The binder covered a face of the target where a helix lies beside a β-strand and its adjoining loop, a surface of small hydrophobic side chains, exposed backbone and scattered charges. The target was an HMA domain-containing protein from Bacteroidota, possibly a single domain of it, and the binder was a 94-residue helical minibinder. All structures and binding outcomes described here were computed, and none was measured in an assay.

Target sequence: MIEVFRTNIDTVKEAAVMAGKLAEKLPGSRINFDLEDCDRVLRVEAAFVCPEEVRGLLLASGYHCERLD

Starting binder sequence: SSEEEYEILEDILLELAQNGREAKENGDLEEEEELFEEAFYILLEIENSPKAQINFYMAAKSVSEESLEEKIEEAKEKGADVALDILEDVLEDQ

Modelled complex:
Amino acid sequence: MIEVFRTNIDTVKEAAVMAGKLAEKLPGSRINFDLEDCDRVLRVEAAFVCPEEVRGLLLASGYHCERLD
Amino acid sequence: SSEEEYEILEDILLELAQNGREAKENGDLEEEEELFEEAFYILLEIENSPKAQINFYMAAKSVSEESLEEKIEEAKEKGADVALDILEDVLEDQ
């Protein structure tokens, strides 16, 4: 299952730090940022993805996270 | 080299980083090291790619300090400033 989110993460270093936190908290997930997208897209792929957990992890780091349909 | 080749290299690096993390989770540290090394050489071809940089960061965070120090030396020799910055940031965070 793939969940896609709009974020306000603007830099490579911020995205890499956040991707590391996500990978640690969501083992077995594949994390992909696309900062060239105007929505600064985060894609999370795993057998199961809880959107509220992903949003909570980004919010705890100070980032906006909105699930895209 | 074309836009298509650039995107292919970005996708390969993404897969190497993901597969390296899986290898580490499975305890296959030799495979992880090989995948990290391949990711390093791909980054050198597309250093300007934000996607490549992000995925190389992720690959580098999972490998040993010894592996990081080895590639730091190689990046210095090659003048690969983007790769060097990433490797040094990861090493400092350990």

Initially, binder helix 1 lay mainly along the target strand near R30, binder helix 3 covered the target helix from V12 to A19, and binder helix 5 reached target K13. Each round mutated the working design, the best found up to that point, and was compared with it.

## Round 1

With I54V/Y57A in helix 3, the starting design was predicted to remain the better binder. Valine traded target L35 for F33, while alanine lost the tyrosine's contact with target K13 and only grazed A16. Binder D89 also lost its salt bridge to K13. The smaller side chains probably covered the target helix less well.

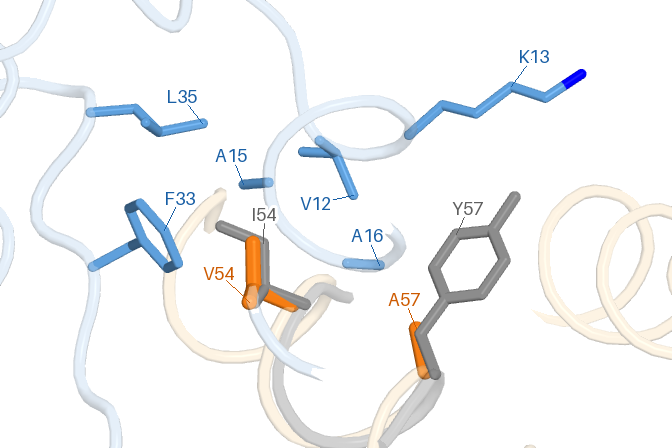
I54V/Y57A near target V12, K13, A16 and L35, with old side chains gray, new ones orange and target residues blue. Throughout, dashed lines are the polar contacts of just the one model drawn; a bond that most other predictions lack is treated as absent in the text.

## Round 2

For E22D/D89E, the computed result was a loss in binding relative to the working design. Glutamate 89 kept the salt bridge to target K13, but the shorter aspartate at 22, in helix 1, no longer reached target R30. Either mutation could have been responsible.

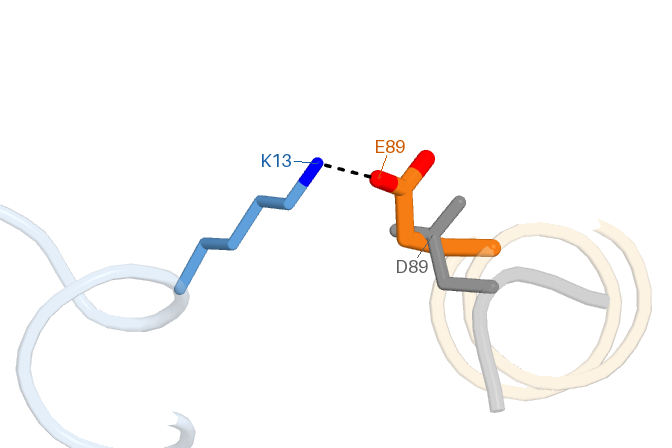
D89E beside target K13.

## Round 3

Carrying N19Q, the binder was essentially unchanged in predicted binding. The asparagine in helix 1 had hydrogen-bonded to target R30, whereas glutamine found no stable partner, suggesting that this bond contributed little.

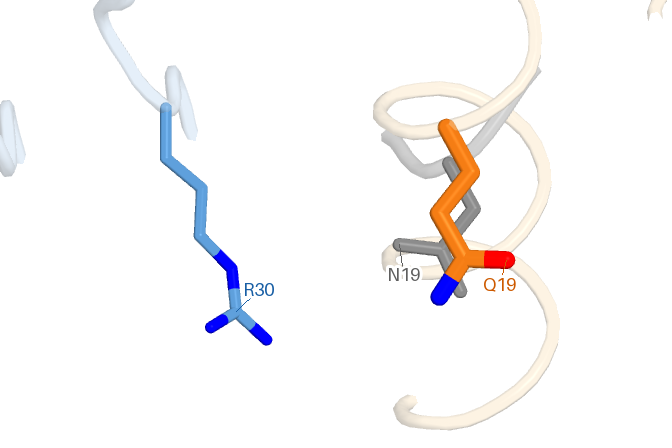
N19Q beside target R30.

## Round 4

Our model estimated that K61M boosted binding, and the mutation was kept. The lysine in helix 3 had made no lasting contact, but methionine lay against target A16 and V17. An uncharged, flexible side chain probably suited this nonpolar patch and extended the buried surface.

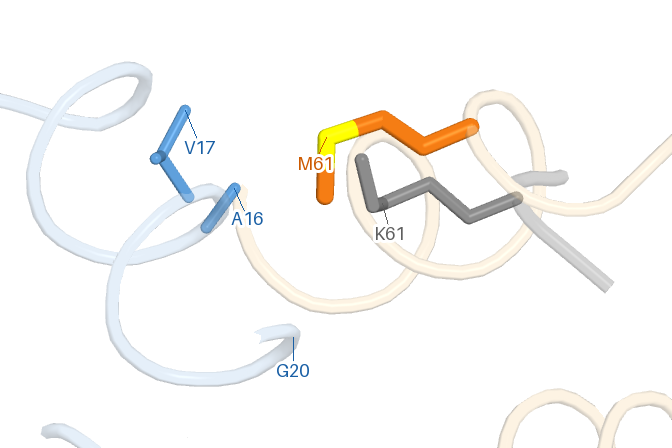
K61M with target A16, V17 and G20.

## Round 5

With Q53D/Y57E, the working design was predicted to remain much the better binder. Aspartate 53 still touched target V12, but glutamate 57 kept only A16, losing V12 and K13. No salt bridge to K13 formed, so the pair apparently brought charge to a largely nonpolar surface without compensation.

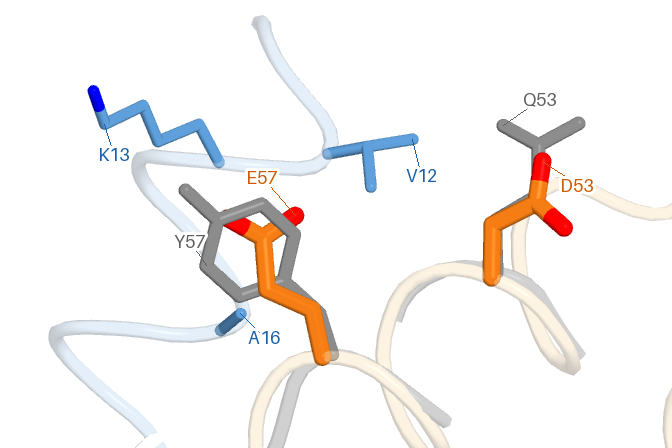
Q53D/Y57E with target V12, K13 and A16.

## Round 6

For P50K/K51H, the computed result was a gain in binding, and both mutations were carried forward. Near the start of helix 3, position 50 shifted its contact from target E36 to V12. Position 51 exchanged a salt bridge with target D34 for a hydrogen bond to N32. Histidine may have fitted the strand better, although its effect could not be separated from that of the new lysine.

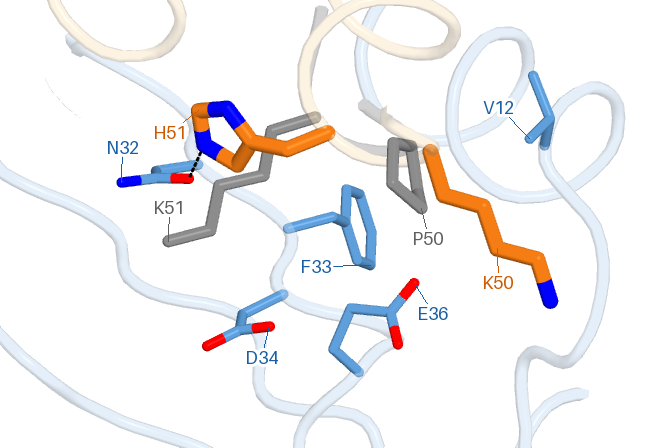
P50K/K51H with target V12, N32, D34 and E36.

## Round 7

Carrying Q18H/E22G, the binder was improved in predicted binding and became the working design. Histidine 18 preserved the hydrogen bond to the backbone of target I31 and rested against both R30 and I31. Glycine 22 gave up the salt bridge to R30, yet binder L14 and E15 gained contact with that arginine, and binder R21 moved from target A23 to hydrogen-bond with the G20 backbone. Together the mutations may have let helix 1 sit more snugly.

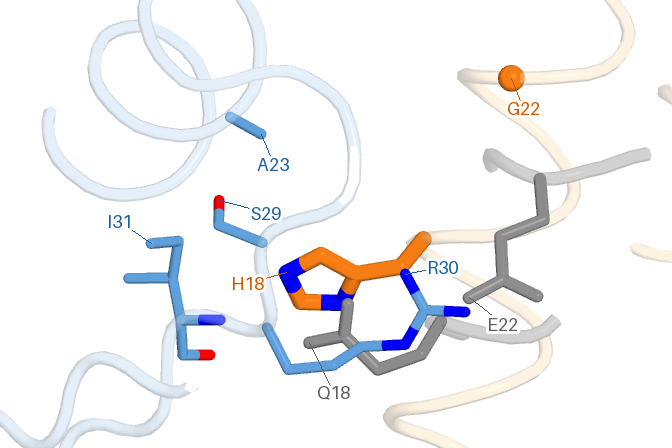
Q18H/E22G with target A23, S29, R30 and I31.

## Round 8

Our model estimated that H51F/I54V diminished binding. Phenylalanine lay against target N32 and F33 but could not supply the histidine's hydrogen bond. Valine kept the isoleucine's neighbours with less bulk, while binder L14 and E15 lost close contact with target R30. The missing bond or a looser fit could explain the decline.

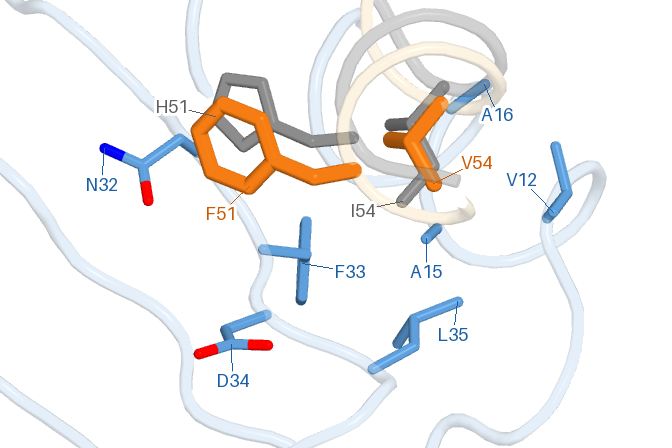
H51F/I54V with target V12, A15, N32, F33 and L35.

## Round 9

With N55M/Y57V, the working design was predicted to stay far ahead in binding. Asparagine 55 had only brushed target I31, and methionine made no lasting contact. Valine 57 retained target A16 but lost K13, and binder M58 slipped off A16. As in rounds 1 and 5, removal of the broad tyrosine ring was a plausible cause.

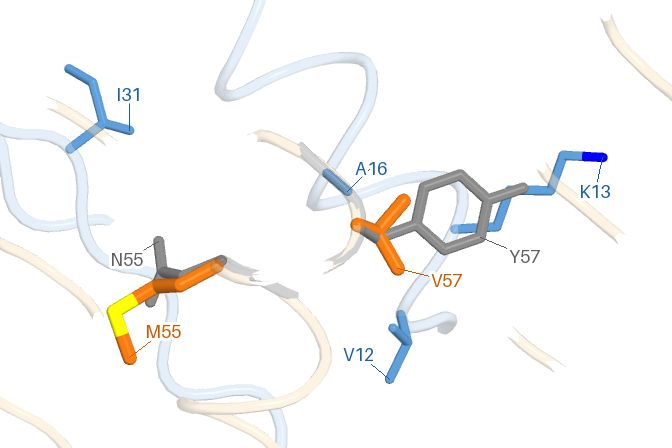
N55M/Y57V with target V12, K13, A16 and I31.

## Round 10

For R21Q, the computed result was parity with the working design, which was retained. Glutamine kept the hydrogen bond to the backbone of target G20 but lost the arginine's snug contact there. A positive charge seemed unnecessary at this helix 1 position.

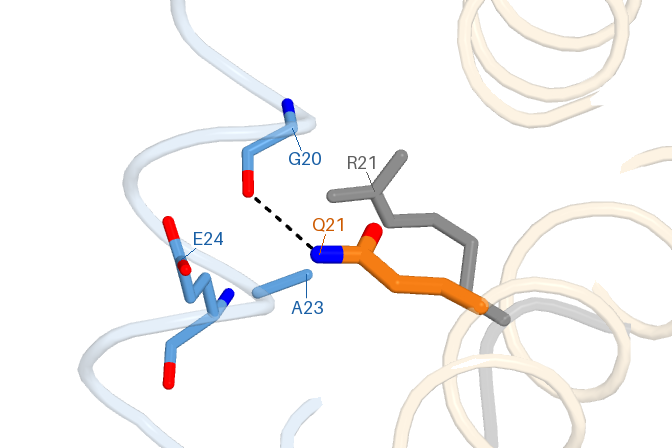
R21Q with target G20, A23 and E24.

## Round 11

Carrying K50Q/I54A, the binder was severely impaired in predicted binding. Glutamine 50 still met target V12. Isoleucine 54 had nestled among target V12, A15, A16 and L35, whereas alanine lost L35 and merely skimmed the others. An underfilled hydrophobic pocket was the likeliest explanation, though I54A was not tried alone.

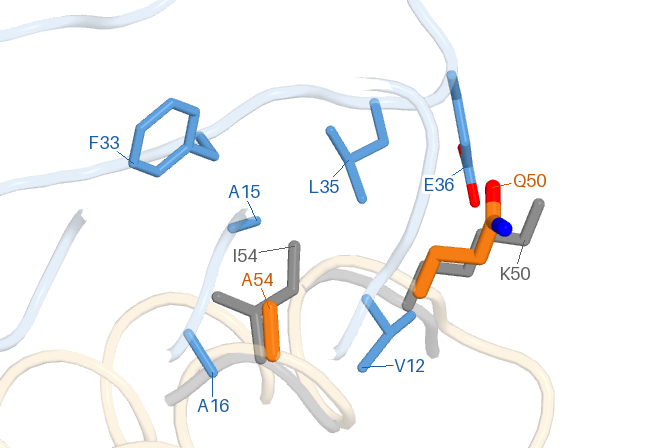
K50Q/I54A with target V12, A15, A16, L35 and E36.

## Round 12

Our model estimated that E15D/R21K did not appreciably change binding, and neither mutation was kept. Aspartate maintained the salt bridge to target R30 with less side-chain contact. Lysine left target G20 for A23, suggesting that even the hydrogen bond at position 21 was dispensable.

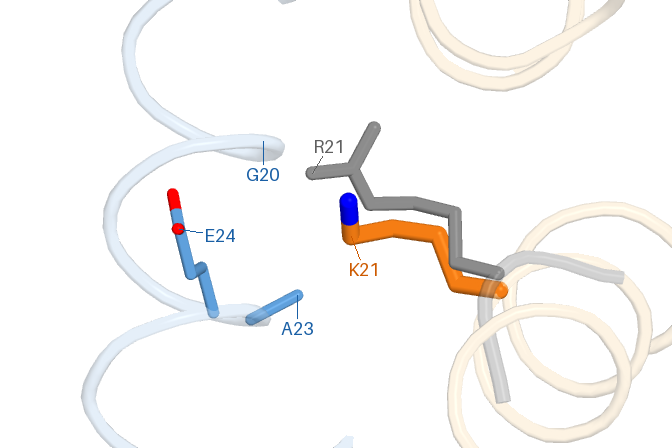
R21K with target G20, A23 and E24.

## Round 13

With R21P, the working design was predicted to remain by far the stronger binder. Proline lost the contacts with target G20, and binder L14, H18 and N19 each lost an interaction with the target strand. Since glutamine and lysine were tolerated, the likely cause was distortion of helix 1 by proline, which lacks the amide hydrogen needed for helical bonding.

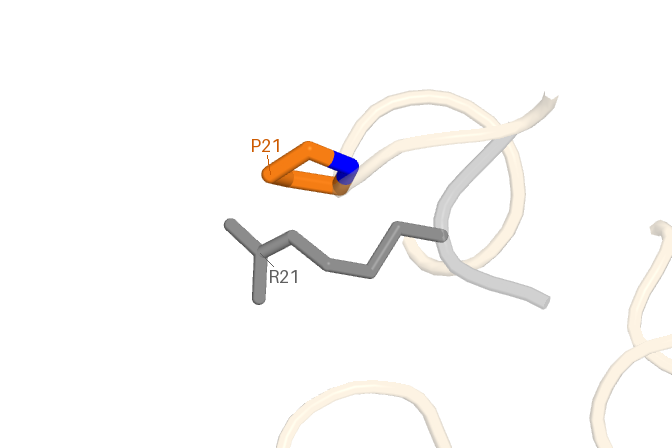
R21P with the old binder laid onto the new pose, and no target residue close enough to be drawn.

## Round 14

For N19L/I54M, the computed result was a large loss in binding. Leucine 19 could not hydrogen-bond to target R30, although that bond had seemed expendable in round 3. Methionine 54 exchanged target V12 for F33 while keeping A15, A16 and L35. The pocket may have required the branched shape of isoleucine as well as its hydrophobicity, but a cost from leucine could not be excluded.

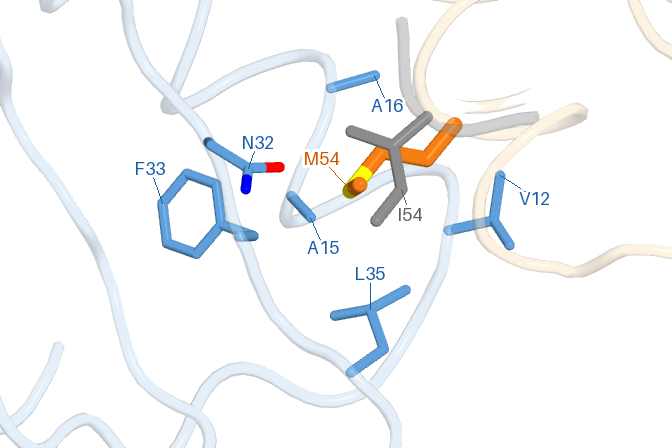
I54M with target V12, A15, A16, F33 and L35.

## Round 15

Carrying E15A, the binder was about level with the working design in predicted binding, and the mutation was not adopted. Alanine abandoned the salt bridge and scarcely reached target R30, and binder N19 lost its hydrogen bond to the same residue. These polar contacts apparently added little, although a regained salt bridge between binder D89 and target K13 may have compensated.

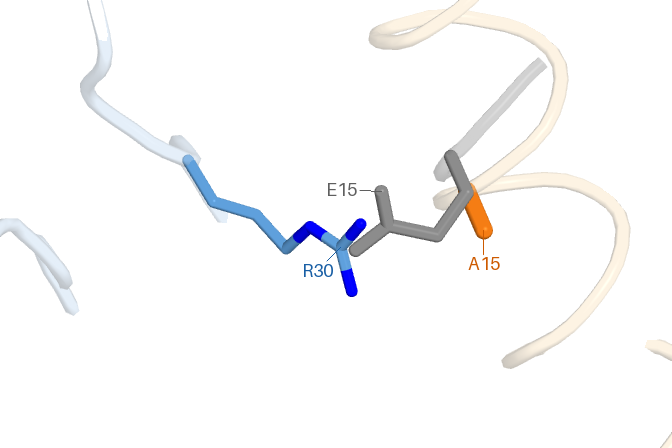
E15A beside target R30.

## Round 16

Our model estimated that H51I/N55T sharply diminished binding. Isoleucine lost the hydrogen bond to target N32 and only grazed the strand, while threonine made no stable contact. Binder H18 also shifted its hydrogen bond from the backbone of target I31 to that of S29, suggesting that the binder sat differently along the strand.

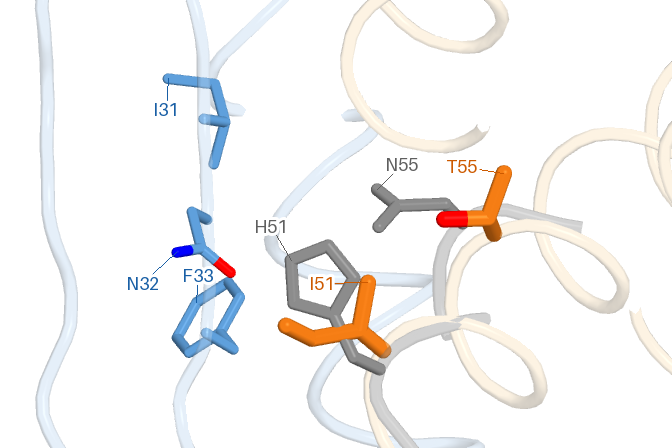
H51I/N55T with target I31, N32 and F33.

## Round 17

With H51Q/Y57Q, the working design was predicted to keep a wide lead in binding. Glutamine 51 hydrogen-bonded to the backbone of target F33 instead of to N32, and glutamine 57 still touched K13 and A16. Binder N19 and R21 lost their hydrogen bonds. These changes did not fully explain so large a drop, though flexible amides may have substituted poorly for rigid rings.

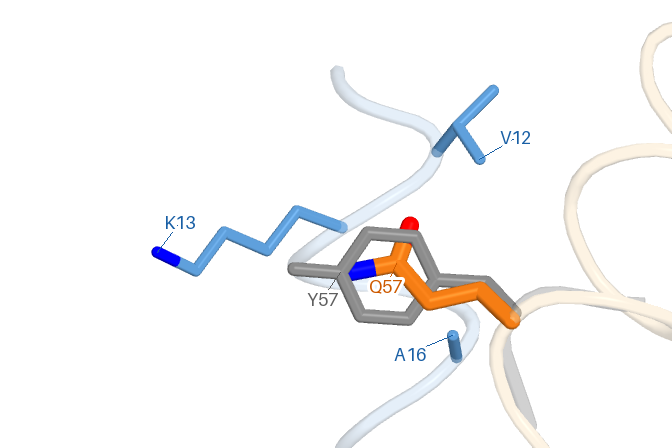
Y57Q with target V12, K13 and A16.

## Round 18

For L14F/Y57V, the computed result was a steep loss in binding. Phenylalanine, in helix 1, added target I31 to the leucine's contacts with R30 and N32, while valine 57 again lost K13. Y57V was shared with round 9, making it the stronger suspect and leaving the effect of L14F unresolved.

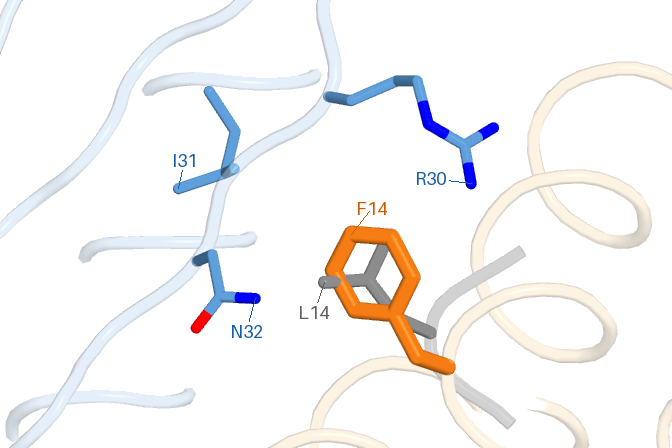
L14F with target R30, I31 and N32.

## Round 19

Carrying L14Q, the binder was impaired in predicted binding. Glutamine replaced the leucine's nonpolar contacts with hydrogen bonds to target N32 and the I31 backbone, while binder H18 lost its own bond and contact with I31. The new amide may have competed with histidine for that backbone, besides being costlier to bury.

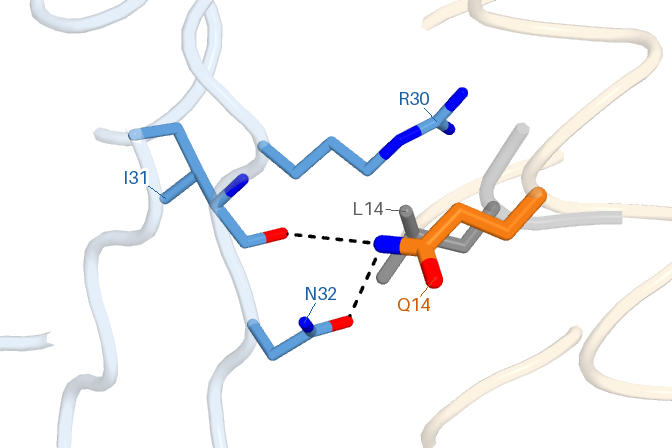
L14Q with target R30, I31 and N32.

## The final design and the target's preferences

The best design was that of round 7, which carried Q18H/E22G/P50K/K51H/K61M and was predicted to bind far better than the start, with a confidently modelled interface.

Final binder sequence: SSEEEYEILEDILLELAHNGRGAKENGDLEEEEELFEEAFYILLEIENSKHAQINFYMAAMSVSEESLEEKIEEAKEKGADVALDILEDVLEDQ

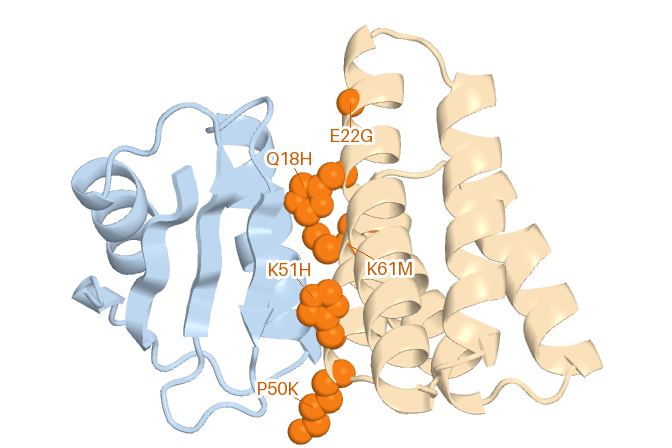
The whole final complex, with the target pale blue, the binder pale orange and side chains that differ from the start as orange spheres.

Over the target helix, the predictions favored well-fitted hydrophobic and aromatic side chains: binder I54 among target V12, A15, A16 and L35, Y57 across K13 and A16, and M61 against V17. Binder M58, never varied, covered A16, A19 and G20. Along the target strand, they favored nonpolar L14 over R30 and N32, H18 bonded to the I31 backbone, and H51 bonded to N32. Only the preferences at 14 and 61 rested on single mutations, and the others were inferred from pairs.

Salt bridges to target R30 appeared to matter less, and binder positions 15, 19 and 21 accepted some substitutions with little predicted effect. The predictions argued against shrinking or reshaping I54, replacing the rings at 51 and 57, placing a polar amide at 14, and putting proline at 21 within helix 1.